The target was a response regulator from a Burkholderiaceae two-component system, or possibly one domain of that protein.

Target sequence: MNSPSPISVVKVLLVEDYAPIRAQLEQLVLTIPGATIVGTADNPDDALVLIDTTQPDVVVVDLQLRSGTSGLTVLESLPERAPSAVAVVLSNLVYPQIRQACFDLGARYVLDKAGEAFRLREAILEIAAGKRPA

Its site combined a helical surface with neighbouring loops, and the binder was a nanobody.

Starting sequence: ELQLVESGGGLVQAGGSLTVSCAASGRIDSSLGLGWSRQAPGKERELVAGIFGRRYIDYADTVKGRFTISRDNAKNTLYLQMNSLKPEDTAMYYCAAIELLPGGGYSEYWGQGTQVTVSG

Predicted structure:
Amino acid sequence: MNSPSPISVVKVLLVEDYAPIRAQLEQLVLTIPGATIVGTADNPDDALVLIDTTQPDVVVVDLQLRSGTSGLTVLESLPERAPSAVAVVLSNLVYPQIRQACFDLGARYVLDKAGEAFRLREAILEIAAGKRPA
Amino acid sequence: ELQLVESGGGLVQAGGSLTVSCAASGRIDSSLGLGWSRQAPGKERELVAGIFGRRYIDYADTVKGRFTISRDNAKNTLYLQMNSLKPEDTAMYYCAAIELLPGGGYSEYWGQGTQVTVSG
């Protein structure tokens, strides 16, 4: 049922409320063999509900949501709600302290949204490679 | 527009303690980052202590174990408790906040600073 078959499917949740960027992220994930989008959320509260209901393998979270809310809330909640999920943070913030806080809160990747978004594909492929049958 | 006003600075002898405060004109409980930076004469401004998100706290190595950052969300106030003060802690202390804006992006808000002078 949820057992990995010979081809493991990586479940990806996207947390992004700006439609042009969300569409770009969706198209990027669609290029990744063995990855599927299990939901999108435009605010932290909806993201947390989707985490509980879909149990994603990867959560891609934009720290700077246009609603004026912080994606850090989602990151801070992952160890409790989905301890096996891997967080990939997107941020335009230039503060090293925020970047370090993300890593210390358990983010596997912190990508500069303006210049490193292409690395999202590589990150998901790497996560998928680590997802092996027991 | 968030305004930040520091207070509580002053002259204190080495080994002493001091608490500086930062009153915000609005809510700080959803700030992406809140912190204290300092600038000594002839030196670059450096982050001293910060709260990022709900509870992640980081300190500069030079103040770990001596300084404590905290906040009171009901009063919209950020605090820095400084113990075991050294002459090297002499600086202008600035409060800062990183706030997310509607429509995306962020703004950085700074106070005007409060002077802390450690003698002896």
């Amino acid at each position: 049922m949820n057992s990995p078959s010979p081809i493991s499917v990586v479940k990806v949740l996207l947390v992004e409320d700006y439609a042009p960027i969300r569409a770009q992220l969706e198209q990027l994930v669609l290029t990744i063999p063995g990855a599927t989008i299990v939901g999108t959320a435009d605010n932290p509260d909806d993201a947390l509900v989707l985490i509980d209901t879909t149990q994603p393998d990867v959560v891609v979270v934009d720290l700077q949501l246009r609603s004026g809310t912080s994606g850090l809330t989602v990151l801070e909640s992952l160890p409790e709600r989905a301890p096996s999920a891997v967080a990939v943070v997107l941020s335009n913030l230039v503060y090293p302290q925020i970047r370090q806080a993300c890593f210390d809160l358990g983010a596997r990747y912190v990508l500069d949204k303006a210049g490193e978004a292409f690395r999202l594909r590589e990150a998901i492929l790497e996560i998928a490679a680590g997802k092996r049958p027991a | 527009e968030l305004q930040l006003v520091e207070s509580g600075g002053g002259l204190v002898q080495a080994g002493g303690s001091l608490t500086v405060s930062c009153a915000a004109s609005g809510r700080i409980d959803s700030s992406l980052g809140l912190g204290w930076s300092r600038q000594a004469p002839g030196k670059e401004r450096e982050l001293v202590a910060g709260i990022f998100g709900r509870r992640y706290i980081d300190y500069a190595d030079t103040v770990k174990g001596r300084f404590t950052i905290s906040r009171d969300n009901a009063k919209n106030t950020l605090y820095l408790q400084m113990n075991s003060l050294k002459p090297e802690d002499t600086a202008m202390y600035y409060c800062a906040a990183i706030e997310l804006l509607p429509g995306g992006g962020y703004s950085e808000y700074w106070g005007q600073g409060t002077q802390v002078t450690v003698s002896g």

On the target, Leu72, Leu93, Tyr95, Ile98 and Ala101 offered hydrophobic surface, accompanied by Gln97, the acidic Glu76 and Asp104, and a largely polar loop from Gln64 to Ser70. Numbering runs sequentially along each chain and follows no antibody scheme. All structures and binding outcomes here were computed, not measured.

The first edit to the binder was Ser30 to Asn, at a CDR1 position with no steady target contact. According to the model, it likely had no appreciable effect on binding. Asn30 only grazed target Gly68, probably too lightly to matter, and the starting sequence remained the working design.

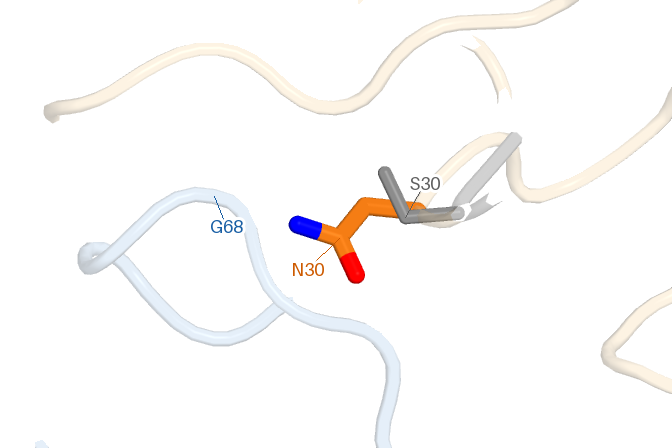
Ser30 to Asn beside target Gly68, with the old side chain gray, the new one orange and target residues blue. Throughout, dashed lines are the polar contacts of just the one model drawn; the text follows the consensus of the predictions, so the two can differ.

Gly53 to Pro in CDR2 came with Leu101 to Phe in CDR3. The glycine had brushed target Leu72 and Glu76, the leucine target Leu65, Arg66 and Gly68. Following these edits, the target was predicted to be bound far worse. No reliable pose emerged. Proline may have distorted CDR2, but neither edit was tested alone.

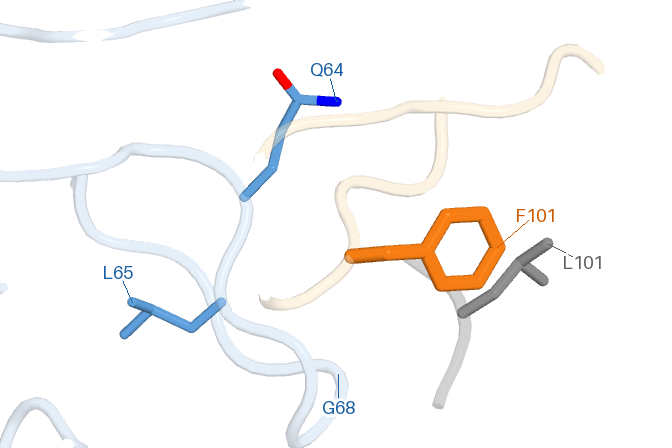
Leu101 to Phe, overlaid on the earlier pose, with target Gln64, Leu65 and Gly68.

Asp58 to His changed a CDR2 residue that made no lasting contact. The edit improved predicted binding and entered the working design. His58 lightly touched target Gln97, hardly enough to explain the gain; removing a negative charge may have contributed.

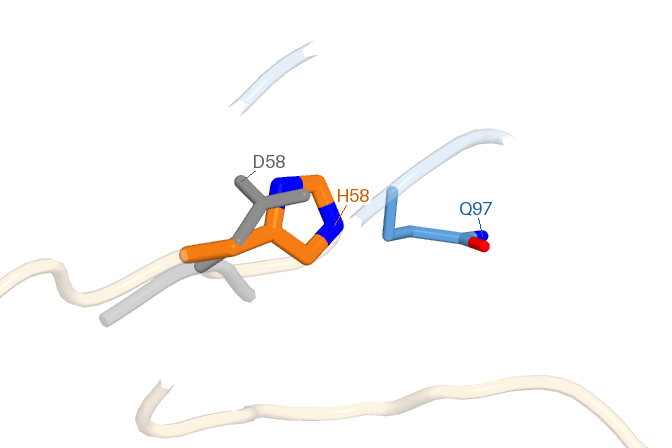
Asp58 to His beside target Gln97.

Gly104 to Tyr altered a CDR3 residue whose backbone hydrogen-bonded to target Gln64. Swapping it in was expected to leave the nanobody a weaker binder. Tyr104 kept that bond and rested against target Tyr18, but binder Gly103 lost its backbone bonds to target Arg66, a loss that perhaps outweighed the added packing.

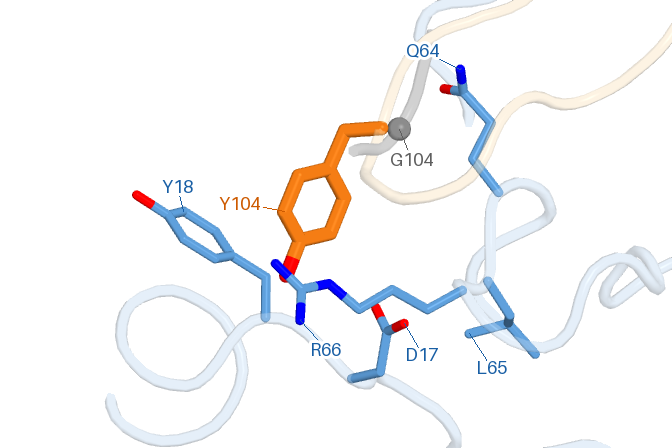
Gly104 to Tyr with target Tyr18, Gln64 and Arg66.

Phe52 to Val in CDR2 was paired with Ile98 to Leu in CDR3. The phenylalanine had lain against target Gln97, Ile98 and Ala101, the isoleucine against target Tyr95. What the pair produced in the model was far tighter binding, and both edits were carried forward. Val52 retained target Ile98 and Ala101, Leu98 reached target Tyr95 and Ile98, and binder His58 settled against target Gln97. Although binder Leu32 and Gly104 lost contacts, the hydrophobic surfaces plausibly fitted better. Neither edit could be credited separately.

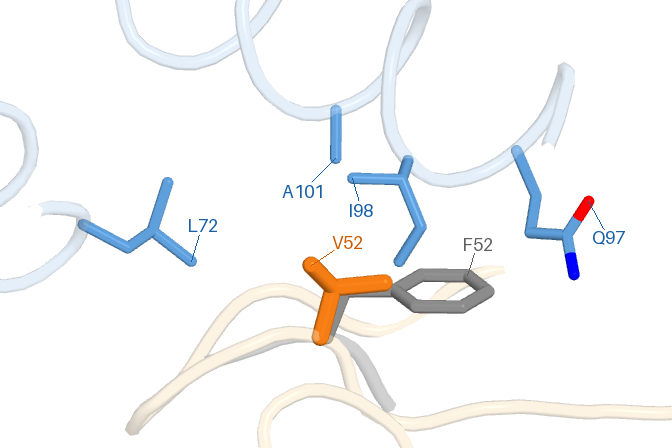
Phe52 to Val with target Leu72, Gln97, Ile98 and Ala101.

The next design combined Gly104 to Tyr with Tyr106 to His in CDR3. The glycine now only skimmed target Gln64 and Arg66, while Tyr106 covered target Leu93 and Tyr95. Grafting both onto the working design left its predicted grip about unchanged, and neither was kept. Tyr104 spread across target Tyr18, Ile21 and Gln64 through Arg66, hydrogen-bonding to target Glu16. His106 preserved the packing and added a bond to target Tyr95. Binder Gly103 lost a bond to target Arg66, possibly offsetting these gains.

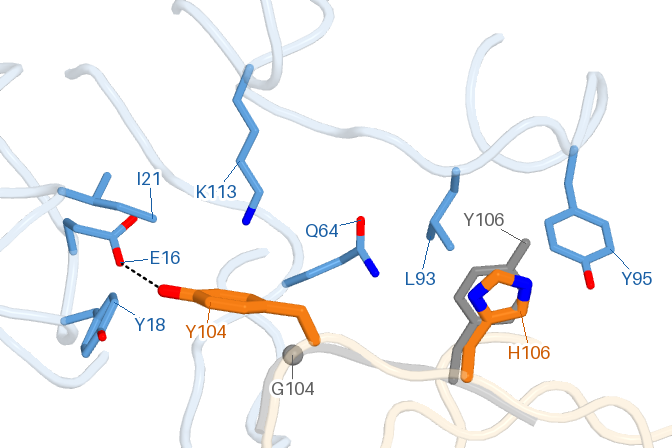
Gly104 to Tyr and Tyr106 to His with target Glu16, Tyr18, Leu93 and Tyr95.

Ser31 to Leu in CDR1 accompanied Arg54 to Lys in CDR2. The serine had no steady partner; the arginine leaned on target Glu76 and bonded to it through the backbone. By the model's account, the pair likely diminished binding. Leu31 remained unengaged and Lys54 merely brushed target Thr73 and Glu76, suggesting that the looser hold there was responsible.

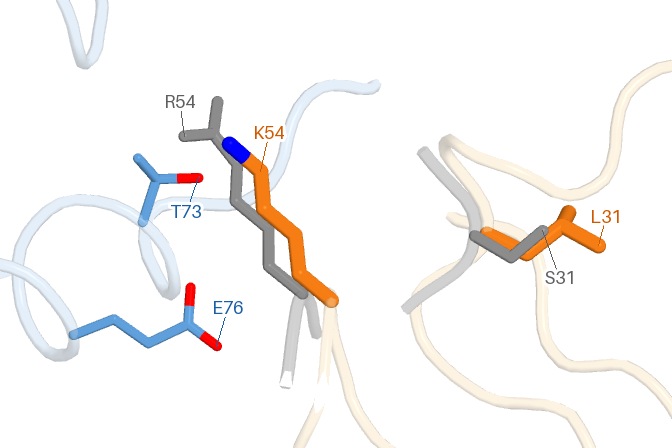
Arg54 to Lys and Ser31 to Leu with target Thr73 and Glu76.

Pro102 to Glu and Tyr106 to Leu both fell in CDR3, where the proline grazed target Arg66, Ser67 and Gly68 and the tyrosine met target Leu93 and Tyr95. After these edits, the target was expected to be bound worse than by the working design. Glu102 made the same light contacts, but Leu106 lost target Tyr95, which may have needed a ring to lie against.

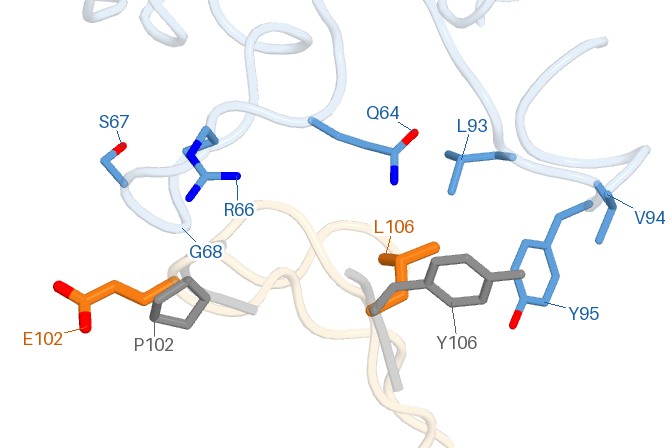
Tyr106 to Leu and Pro102 to Glu with target Arg66, Ser67, Leu93 and Tyr95.

Leu100 to Asn and Gly104 to Asn introduced amides into CDR3. The leucine had packed against target Gln64 and Ser70, while the glycine skimmed target Gln64 and Arg66. The edits greatly weakened predicted binding. Asn100 bonded to the backbone of target Leu65, and Asn104 to target Asn92 and Lys113, but the packing on target Ser70 and a bond from binder Gly103 disappeared. The new hydrogen bonds may not have repaid those losses and the cost of shedding water.

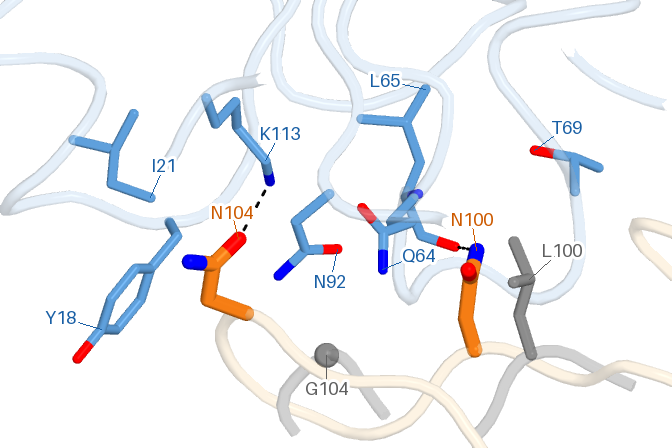
Leu100 to Asn and Gly104 to Asn with target Gln64, Leu65, Asn92 and Lys113.

Ser30 to Gly was joined by Val52 to Tyr. The serine had no steady contact, whereas the valine sat against target Ile98 and Ala101. Swapping them in gave a far weaker binder in the model. Gly30 stayed unengaged, Tyr52 traded target Ala101 for Gln97, and binder His58 lost that glutamine. The large ring had probably crowded the patch.

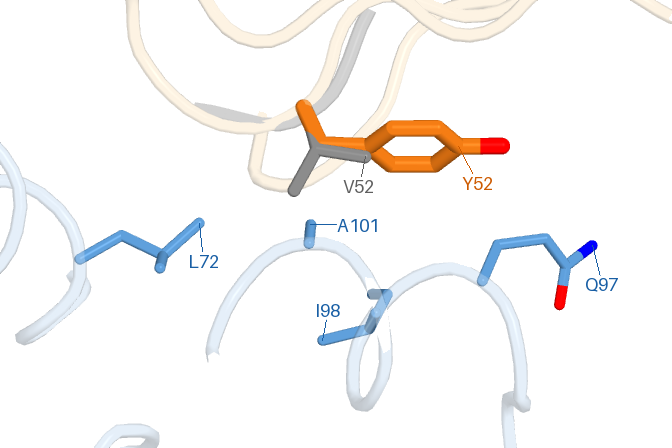
Val52 to Tyr with target Leu72, Gln97, Ile98 and Ala101.

Leu98 to Tyr and Tyr106 to Trp enlarged residues that shared target Tyr95 and also touched target Ile98 and Leu93, respectively. What resulted was much weaker computed binding. Trp106 kept its partners, but Tyr98 lost target Ile98. Excess bulk at either position was a plausible cause.

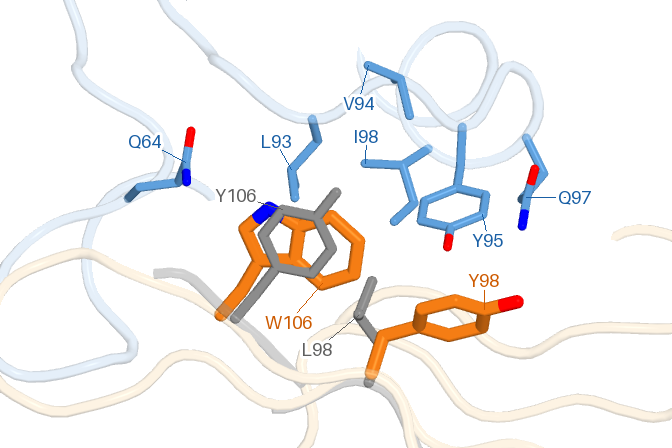
Tyr106 to Trp and Leu98 to Tyr with target Leu93, Tyr95 and Ile98.

Tyr56 to Pro in CDR2 came with Gly103 to Lys in CDR3. The tyrosine had covered target Ala101, Asp104 and Leu105, hydrogen-bonding to the aspartate, and the glycine had paired backbones with target Arg66. Grafting these edits onto the working design sharply loosened its predicted grip. The binder could not be placed with confidence; either edit might have removed an anchor.

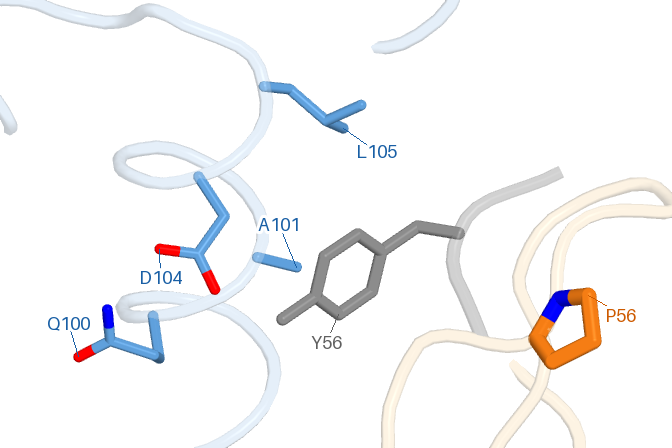
Tyr56 to Pro, overlaid on the earlier pose, with target Ala101, Asp104 and Leu105.

Arg54 to Ser shortened a residue that met target Glu76 through packing and a backbone bond. The model indicated that this likely made no real difference to binding, and the arginine stayed. Ser54 kept the backbone bond and added one from its hydroxyl, so positive charge appeared dispensable.

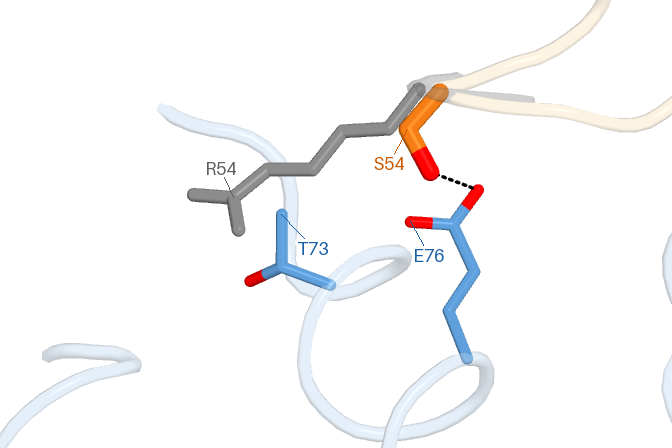
Arg54 to Ser with target Thr73 and Glu76.

Val52 to Tyr was then combined with Gly104 to Tyr. The valine had rested on target Ile98 and Ala101, and the glycine had brushed target Gln64 and Arg66. With both edits, the target was predicted to be bound far worse. Tyr104 packed broadly, but binder Gly103 lost a bond and binder His58 again parted from target Gln97. That recurrence pointed to crowding by Tyr52.

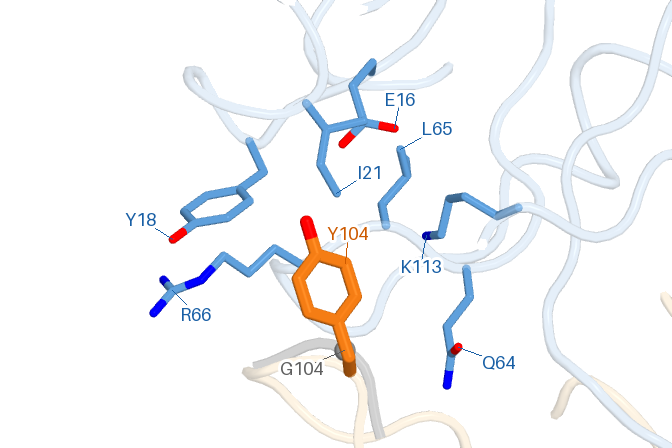
Gly104 to Tyr with target Tyr18, Ile21, Gln64 and Arg66.

Leu100 to Tyr, made alone, replaced the side chain lying against target Gln64 and Ser70. It greatly weakened modelled binding. Tyr100 only grazed target Leu63 and Gln64, while binder His58 and Gly103 lost contacts. The ring apparently could not occupy the leucine's place.

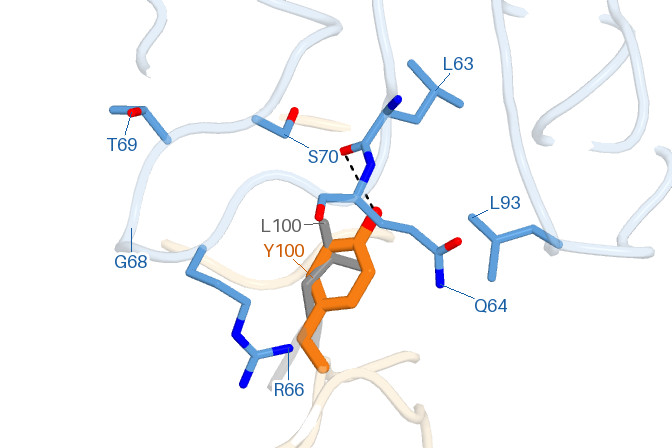
Leu100 to Tyr with target Leu63, Gln64 and Ser70.

Gly53 to Arg and Tyr106 to Glu put charges where the glycine had skimmed target Leu72 and Glu76 and the tyrosine had covered target Leu93 and Tyr95. Swapping them in was predicted to leave a far weaker binder. No dependable pose was available to explain this, although losing glycine's flexibility or placing a charge on hydrophobic surface could each have been costly.

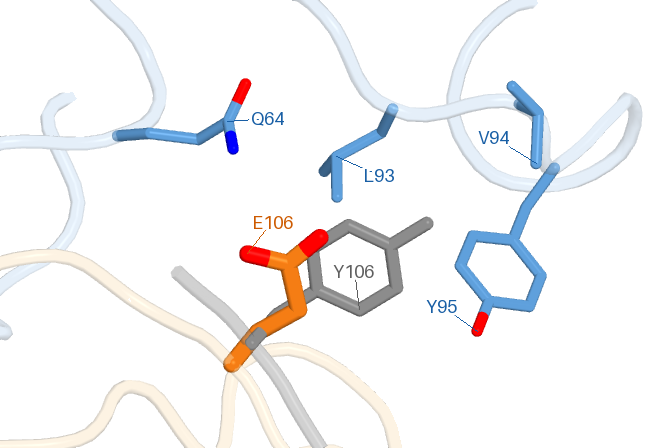
Tyr106 to Glu, overlaid on the earlier pose, with target Leu93 and Tyr95.

Arg55 to Val replaced a CDR2 side chain that hydrogen-bonded to the backbone of target Glu76. What it produced was essentially unaltered predicted binding, and it was not kept. Val55 packed against the same glutamate and binder Gly104 regained its bond to target Gln64, perhaps an even exchange.

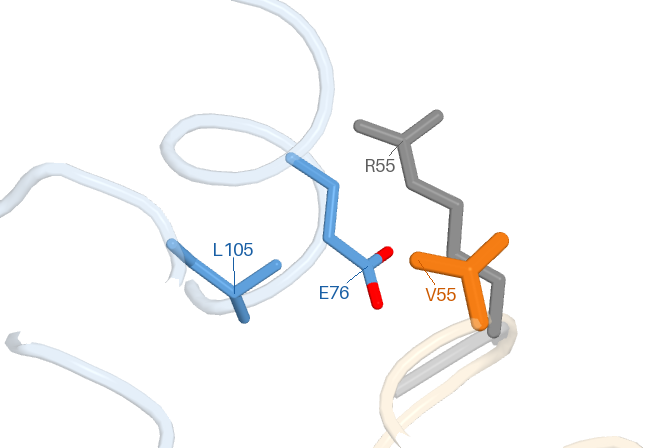
Arg55 to Val with target Glu76 and Leu105.

Pro102 to Ala removed a ring that lightly touched target Arg66, Ser67 and Gly68. Grafting it onto the working design left the computed grip about the same, so the proline remained. Ala102 made the same glancing contacts, suggesting that the ring contributed little.

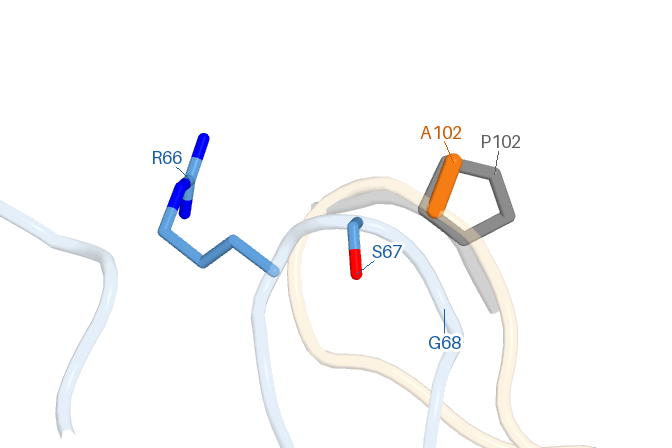
Pro102 to Ala with target Arg66, Ser67 and Gly68.

The best design overall carried Phe52 to Val, Asp58 to His and Ile98 to Leu, and was predicted to bind far better than the starting nanobody, with a confidently modelled interface.

Final sequence: ELQLVESGGGLVQAGGSLTVSCAASGRIDSSLGLGWSRQAPGKERELVAGIVGRRYIHYADTVKGRFTISRDNAKNTLYLQMNSLKPEDTAMYYCAALELLPGGGYSEYWGQGTQVTVSG

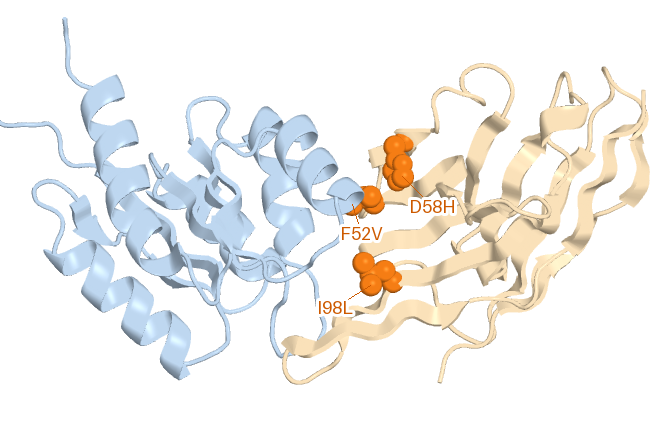
The final complex, with the target pale blue, the binder pale orange and the changed side chains as orange spheres.

The predictions favored modest aliphatic side chains, binder Val52 and Leu98, around target Ile98, with binder His58 against target Gln97. They also favored retaining binder Leu100 against the polar loop, a ring at binder position 106 beside target Tyr95, binder Tyr56 across the helix at target Asp104, and the backbone pairing of binder Gly103 with target Arg66. Much of this evidence came from paired edits. Binder Leu32, Leu47 and Glu108 also made contacts but were never varied.

On the binder, positions 30, 54, 55 and 102 tolerated some change, with position 54 apparently needing to stay bonded to target Glu76. The predictions disfavored designs with tyrosine at binder positions 52, 98 or 100, and those replacing binder Gly53. Larger residues at binder position 104 gained contacts, but no design carrying one improved predicted binding, and each lost bonding to target Arg66.